Student: The target is pyridoxamine 5'-phosphate oxidase from Nocardioides, and the binder is a 76-residue minibinder.
Target sequence: MLHHRDLSPDECLAHLREAEVGRMAVSTPGGPHIVPLTYVLHDGRVVVRTSPWSIVGTHAREGLVAFEVDALDVASRSGWSVVVRGRGEFVTDPARLAAVRECWPVPWAAGTRTLVVALPTTDVTGRTFGASSIAHSA
Starting binder, the first baseline: RSYKVLRAPRPSNGDSIFQVFYKGDIVDVGFDKNGKVLFALQHKDTLTPKELKELLKELIEANKSGELDEVIKEFQ

Here is the predicted structure of the unmutated complex.
């Protein structure tokens, strides 16, 4: 029997700081797309690197998007998920770009120019779940 | 014109994204629906700040005048 609990915003942010990969959902004229992406949490925003020509680069500013991160332990049947909703913003200020570059877990390739998209975490929700009360209390 | 369009935008929700060749570099340039520059990303990082500014000024003017739309039609 699985038990579920809503996460507070602070718990959501703590989980976002721990993980490195999520999925961005965007709407396009051809329908919804989900794109797996490496990210960082920086200055209260989910930050991803993409291309101007990608689904994300093309559509992240067009409306509300969602970014989902989770961690699941199949053996214990426990885990958590966090969803951030908002509008994508391009990060173009050189000082802000430098700050993001410094906290990125994998160095940017030399000579590569990428489009940086940020998603504020002001609309964040999350859940935690587990298979038993003992497993869930951890 | 001092640039060559390499890749023109597909229809999108108001933003326009171009890839141009200019003085030996490839530059990805984005405009919002009002014609404001959203980004300019060099592939080789070989343009001086002055050269990049001159390119952007030319693209902004071409966008305002409708000339850029004509170049896009030629691209297909």
């Amino acid at each position: 029997m699985l038990h579920h609990r809503d996460l507070s915003p602070d718990e959501c942010l703590a989980h976002l700081r721990e993980a490195e990969v999520g999925r961005m959902a965007v709407s396009t004229p051809g329908g919804p797309h989900i794109v797996p992406l490496t990210y960082v949490l920086h200055d209260g925003r989910v930050v991803v690197r993409t291309s101007p020509w990608s689904i994300v680069g093309t559509h992240a500013r067009e409306g509300l998007v969602a970014f989902e991160v989770d961690a699941l332990d199949v053996a214990s049947r426990s885990g958590w998920s966090v969803v951030v909703r908002g509008r994508g913003e391009f990060v173009t200020d050189p000082a802000r770009l430098a700050a993001v570059r410094e906290c990125w877990p994998v160095p940017w390739a030399a000579g590569t120019r990428t489009l940086v998209v940020a998603l504020p975490t002001t609309d964040v929700t999350g859940r935690t779940f587990g298979a038993s009360s003992i497993a869930h209390s951890a | 014109r001092s640039y060559k369009v390499l890749r023109a935008p597909r229809p999108s929700n108001g933003d326009s994204i171009f890839q141009v060749f200019y003085k030996g570099d490839i530059v990805d340039v984005g405009f919002d629906k009002n014609g404001k520059v959203l980004f300019a990303l060099q592939h080789k990082d070989t343009l001086t700040p002055k050269e990049l500014k001159e390119l952007l000024k030319e693209l902004i003017e071409a966008n305002k005048s409708g000339e850029l739309d004509e170049v896009i039609k030629e691209f297909q």

Tutor: Structures and binding outcomes here are all computed, the latter from a model's score of the interface; nothing has been measured.

Student: Start with L41M in the binder's strand 4, one greasy side chain for another. How does that mutant do?

Tutor: It is disfavored by the calculation, so the baseline keeps L41. That leucine lies against the target's P52 and L115, a proline and another leucine. For M41 the model offers no placement reliable enough to read contacts from. Both side chains are nonpolar, so polarity can't be the reason; perhaps the longer, more flexible methionine fits this spot less well.

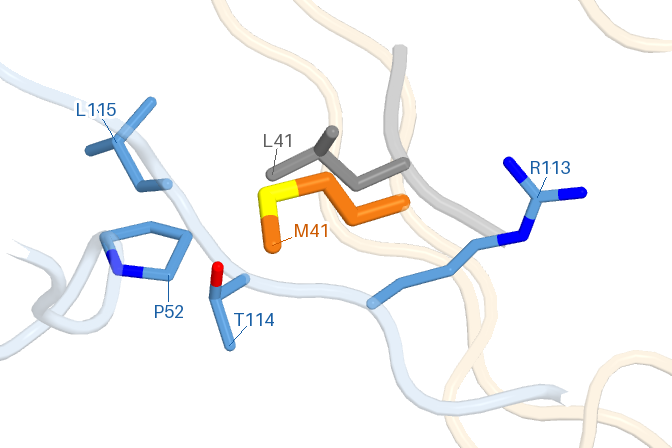
L41M in close-up, with the old side chain gray, the new one orange and target residues P52, R113, T114 and L115 blue. Throughout, dashed lines are the polar contacts of just the one model drawn; the description keeps to bonds found in a majority of the models.

Student: Next is F39Y, also in strand 4. It keeps the aromatic ring and adds a hydroxyl.

Tutor: The calculation disfavors this one too, and F39 stays. The phenylalanine rests on the target's P52, F90 and L115, an entirely nonpolar group. Y39 has no dependable modelled position, so its contacts are unknown. A plausible reading is that the added hydroxyl is unwelcome among greasy neighbors.

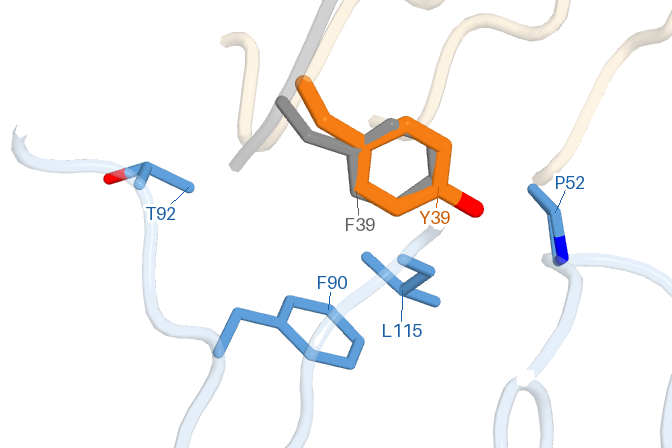
F39Y in close-up, with target residues P52, F90, T92 and L115.

Student: Then a triple mutant, I17P/L38Y/D45E: proline in strand 2, tyrosine in strand 4, and a slightly longer acid in a loop.

Tutor: Strongly disfavored by the calculation, and none of the three changes is kept. In the baseline, I17 sits against the target's W53, L38 touches R61 and F90, and D45 has no steady contact with the target. None of the new residues gets a trustworthy placement. Proline is generally a poor guest in a strand, which may contribute, but the three changes came together and the blame can't be divided among them.

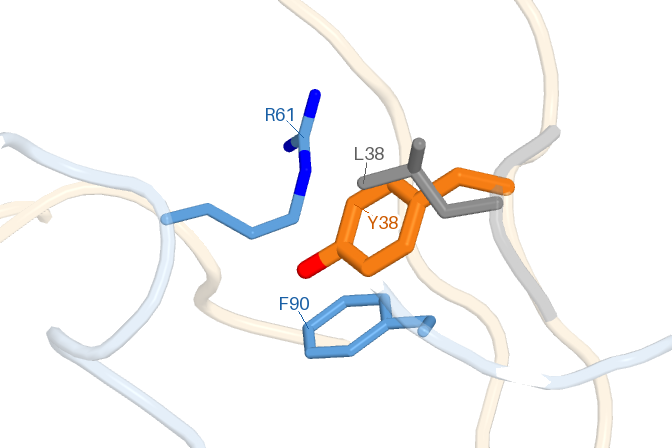
L38Y laid onto the earlier design's pose, with target residues R61 and F90.

Student: What about R7A in strand 1? It cuts a long, positively charged side chain down to a methyl group.

Tutor: Disfavored, so R7 remains. R7 lies against the target's W53, and A7 still touches that tryptophan; the binder's P11 even picks up a contact with T58. So contact with W53 is not enough by itself. The likely loss is the arginine's length and charge, since a positive group can sit favorably on an aromatic ring.

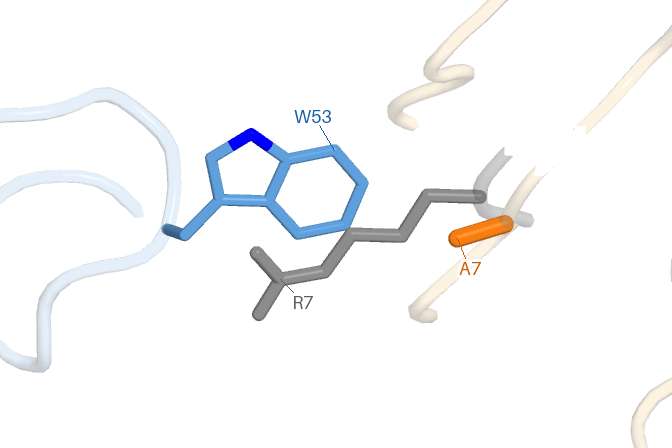
R7A in close-up, with target residue W53.

Student: R7F tries the same position with a large aromatic side chain, which could meet W53 ring to ring.

Tutor: That mutant is also disfavored by the calculation, and the baseline is unchanged. F7 has no reliable modelled position, so whether the rings meet is unknown. Phenylalanine restores bulk but not charge, which fits the idea that the charge matters here.

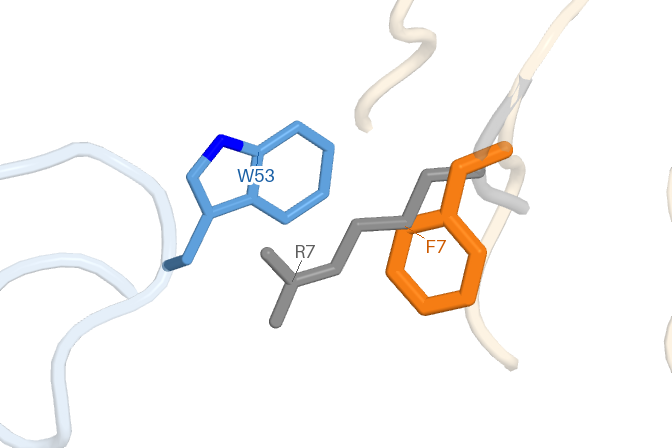
R7F in close-up, with target residue W53.

Student: Another triple: Q19M in strand 2, I26T in strand 3 and H43E in a loop.

Tutor: The calculation favors this mutant, and all three changes carry forward into a new baseline. M19 stays against W53, as Q19 did. I26 had no steady contact with the target, while T26 now touches R113. H43 made only a slight contact with G111; E43 forms a salt bridge with R113. The binder's D28 also gains contact with R113. Placing a negative charge by the target's arginine is an appealing explanation, but this mutant alone can't say which change earns the credit.

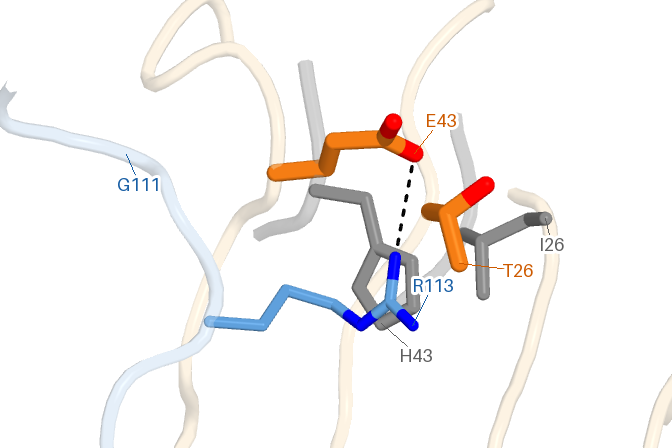
H43E and I26T in close-up, with target residues G111 and R113.

Student: On that baseline, N13S replaces one small polar loop residue with a smaller one.

Tutor: It is favored, and S13 joins the baseline. N13 had no steady contact with the target by this stage, and S13 makes only a faint one with E62. The clearer gains are in strand 4: L41 reaches T114, and the backbone of Q42 hydrogen-bonds with the backbones of T112 and R113. How a loop change would bring those about is not evident from the contacts.

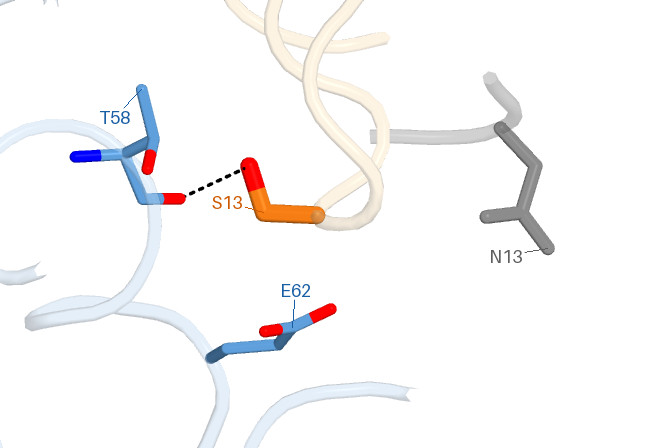
N13S in close-up, the old binder laid onto the new pose, with target residues T58 and E62.

Student: Now F18N in strand 2, a large aromatic side chain swapped for a small polar one.

Tutor: Strongly disfavored by the calculation; F18 stays. That is a large effect for a residue that only grazes W53, and N18 has no dependable placement. The contacts don't account for it. One possibility is that F18 matters more to the binder's own packing than to the target.

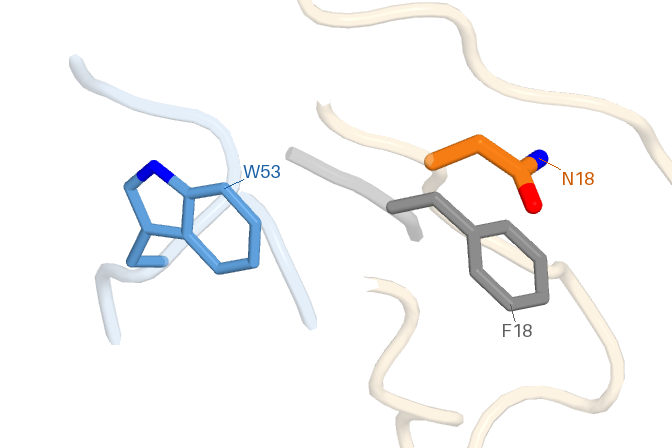
F18N in close-up, with target residue W53.

Student: P11H/I17F/D28F brings in a histidine and two phenylalanines at once. What does the calculation make of it?

Tutor: It strongly disfavors the mutant, and the baseline holds. Some contacts do improve: the side chain of H11 hydrogen-bonds to the backbone of T58 and touches E62, and the backbone of S12 hydrogen-bonds to E62. But F17 leaves P52 and W53 for T58 and F90. F28 still touches P52 and W53, yet the hydrogen bond D28 made to W53 and its salt bridge with R113 are gone. R7 also loses W53, and both T26 and L41 lose R113. Losing the acid beside R113 is a likely cost, though the three changes can't be separated.

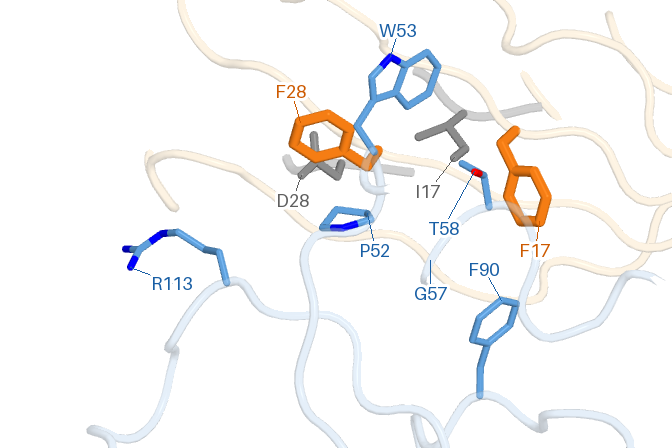
D28F and I17F in close-up, with target residues including P52, W53, T58, F90 and R113.

Student: E43S takes one of the carried changes and replaces its acid with a small neutral side chain.

Tutor: That is disfavored, so E43 stays. S43 still touches R113 and hydrogen-bonds to it, but the salt bridge is lost. So are L41's contact with T114 and Q42's backbone bond with T112. Here a single change isolates the position, and it suggests that a full negative charge serves better beside R113 than a neutral hydroxyl.

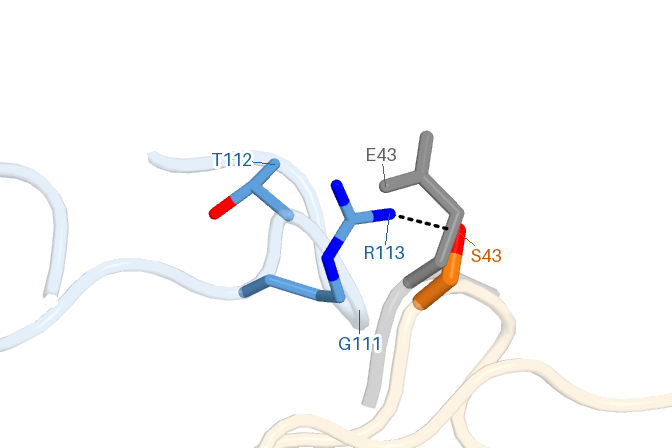
E43S in close-up, with target residues G111, T112 and R113.

Student: Back to strand 2 for F18V, which is smaller than phenylalanine but still greasy.

Tutor: Disfavored by the calculation, though less severely than F18N was. V18 keeps the same faint touch on W53, so the target contacts again don't explain the result. Across both mutants, size and greasiness at position 18 seem to count, perhaps inside the binder itself.

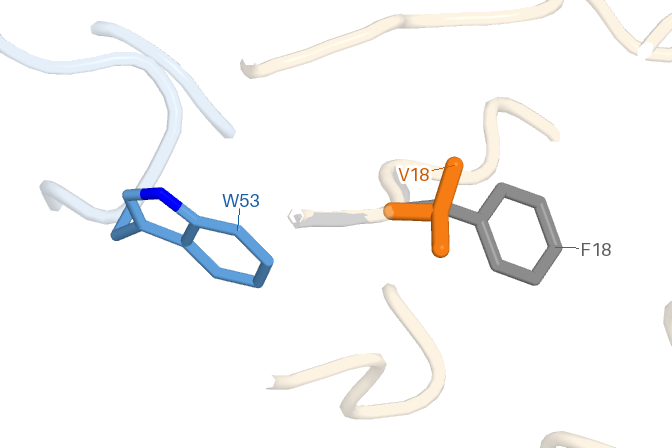
F18V in close-up, with target residue W53.

Student: And F39T, with a small, partly polar side chain in strand 4?

Tutor: The calculation strongly disfavors it, and F39 is retained. The phenylalanine still covers P52, F90 and L115, while T39 can't be placed with confidence. Threonine has too little nonpolar surface to replace that ring, which is probably why it fares worse than tyrosine did.

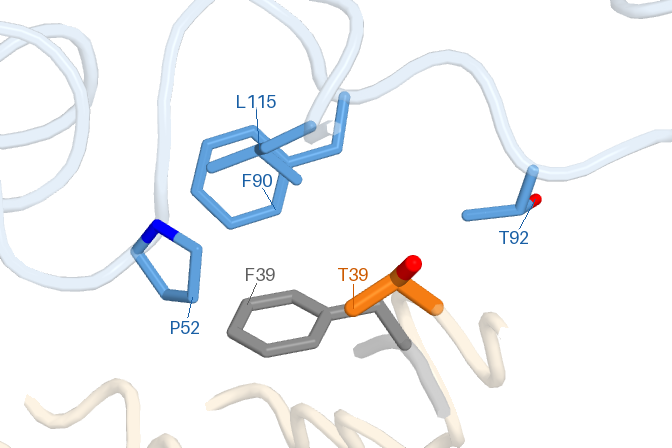
F39T in close-up, with target residues P52, F90, T92 and L115.

Student: P9R, in strand 1, exchanges a compact proline for a long, charged arginine.

Tutor: This mutant is strongly favored, and R9 enters the baseline. P9 merely lay against W53. R9 keeps that contact, adds T58, and its side chain hydrogen-bonds both to the backbone of W53 and to T58. Nearby, the backbone of S12 hydrogen-bonds to E62 and S13 touches R61, while I17 lets go of P52. The simplest inference is that a long side chain rich in hydrogen-bonding groups can use polar partners that proline's side chain cannot.

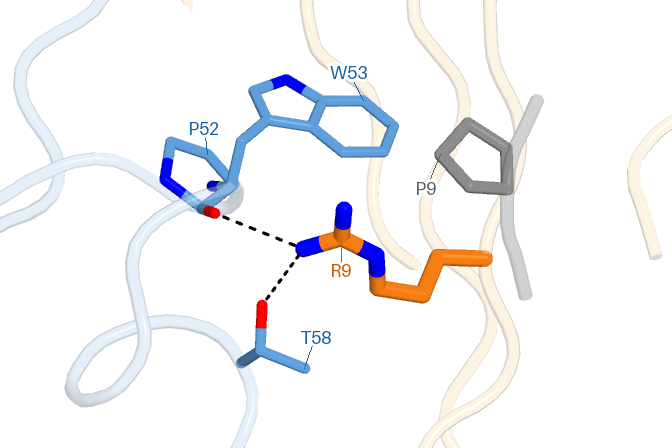
P9R in close-up, with target residues P52, W53 and T58.

Student: R7K returns to position 7 and keeps the positive charge.

Tutor: The calculation is neutral on it, so R7 stays by default. K7 rests on W53 just as R7 does. Set beside the alanine and phenylalanine mutants, this supports the view that a long, positively charged side chain is what suits the tryptophan.

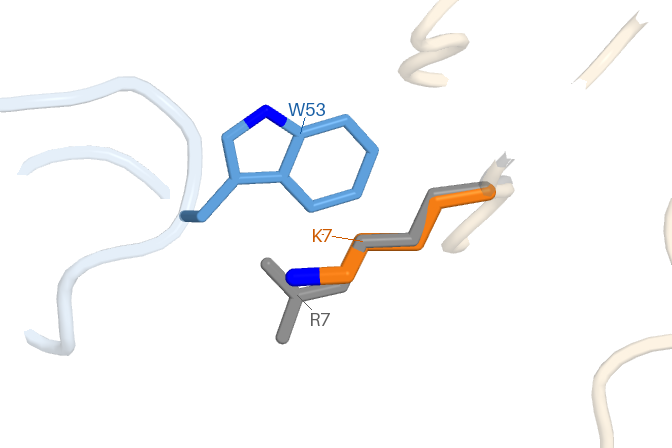
R7K in close-up, with target residue W53.

Student: S13H/T26W/D32E puts two bulky rings and a longer acid into the binder.

Tutor: Strongly disfavored by the calculation, and none of it is kept. S13 touches R61 and E62, T26 touches R113, and D32 makes a slight contact with R61. None of the replacements has a dependable position. The two much larger side chains may not fit where small ones sat, but the changes came together, so that stays a guess.

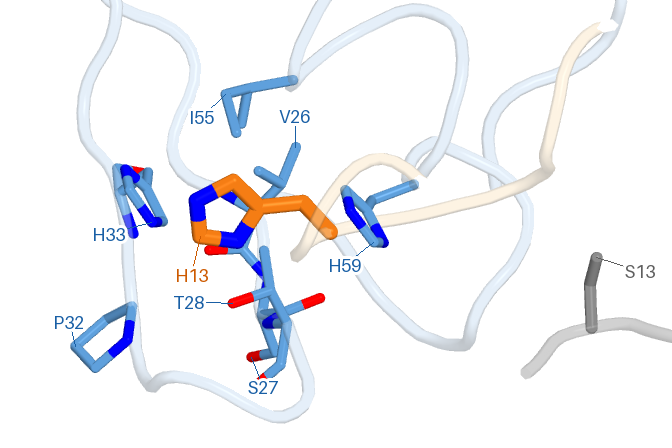
S13H laid onto the earlier design's pose, with target residues including P32, H33, I55 and H59.

Student: L41D places an acid in strand 4, near R113.

Tutor: The result is strongly disfavored, and L41 remains. D41 does touch R113, and its side chain hydrogen-bonds to the backbone of T114. However, it gives up P52 and L115. T26 loses R113 as well, and so does the backbone of Q42, while I17 regains P52. A charged side chain seems a poor trade for leucine's nonpolar contacts, even with an arginine close by.

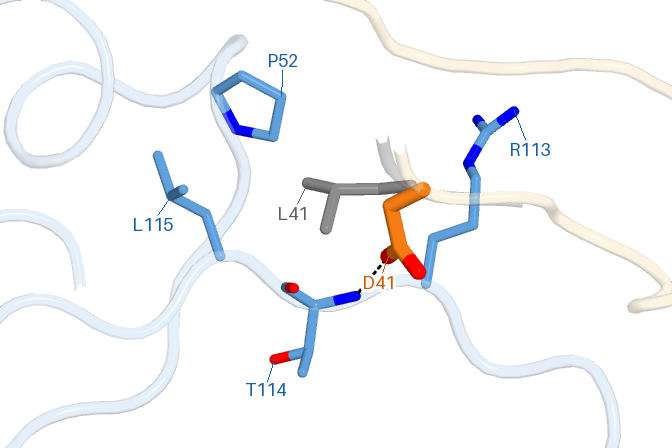
L41D in close-up, with target residues P52, R113, T114 and L115.

Student: D15S removes the negative charge from a loop residue.

Tutor: It is strongly disfavored, and D15 stays. D15 forms a salt bridge with R61, whereas S15 has no steady contact with the target. R9 also loses T58, S13 loses R61 and T26 loses R113. Loss of the charge pairing is the natural explanation, since serine can't supply it.

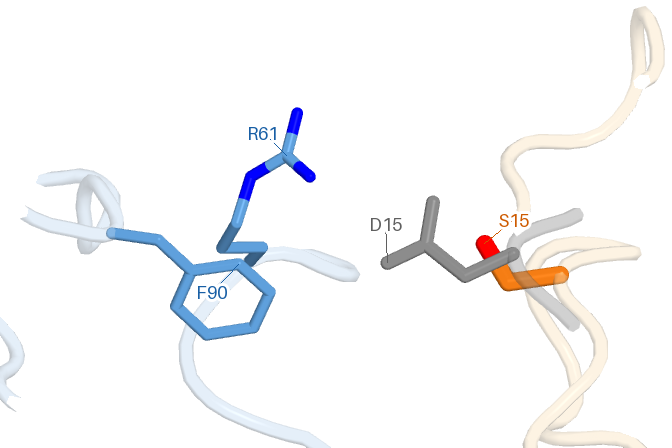
D15S in close-up, with target residues R61 and F90.

Student: Which design stands as the overall best?

Tutor: The baseline with P9R/N13S/Q19M/I26T/H43E, which the calculation strongly favors over the starting binder.
Final binder sequence: RSYKVLRARRPSSGDSIFMVFYKGDTVDVGFDKNGKVLFALQEKDTLTPKELKELLKELIEANKSGELDEVIKEFQ

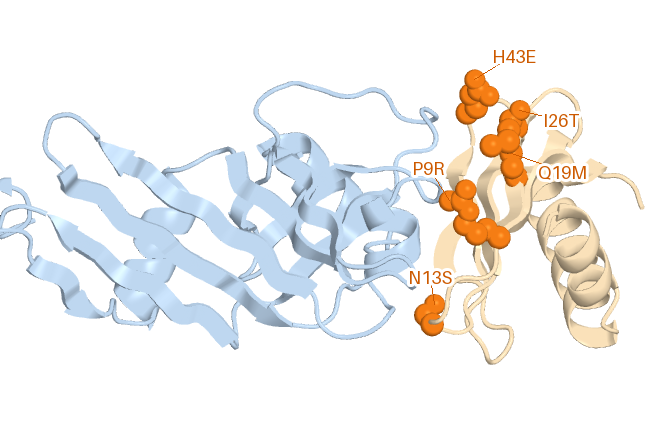
The whole final complex, with the target pale blue, the binder pale orange and the side chains that differ from the start shown as orange spheres.

Student: So what does this target want from a binder?

Tutor: The predictions favor matching three kinds of surface. Around the target's W53 and T58, they favor long, positively charged side chains: arginine or lysine at 7, and arginine rather than proline at 9. Alanine and phenylalanine both fall short at 7.

Against P52, F90 and L115, they favor nonpolar side chains of the right shape: phenylalanine at 39 and leucine at 41. Avoid polar or charged replacements there, and don't assume that any greasy one will do, since methionine at 41 is disfavored too.

Beside the target's arginines, they favor acids: D15 for R61 and E43 for R113. D28 also pairs with R113, but it was replaced only along with other residues, so its own weight is uncertain. The same doubt covers I17, L38, M19 and T26.

In the loop near E62, serine at 13 is preferred to asparagine, for reasons the contacts leave unclear. Finally, keep F18: it hardly meets the target, yet both smaller replacements are disfavored.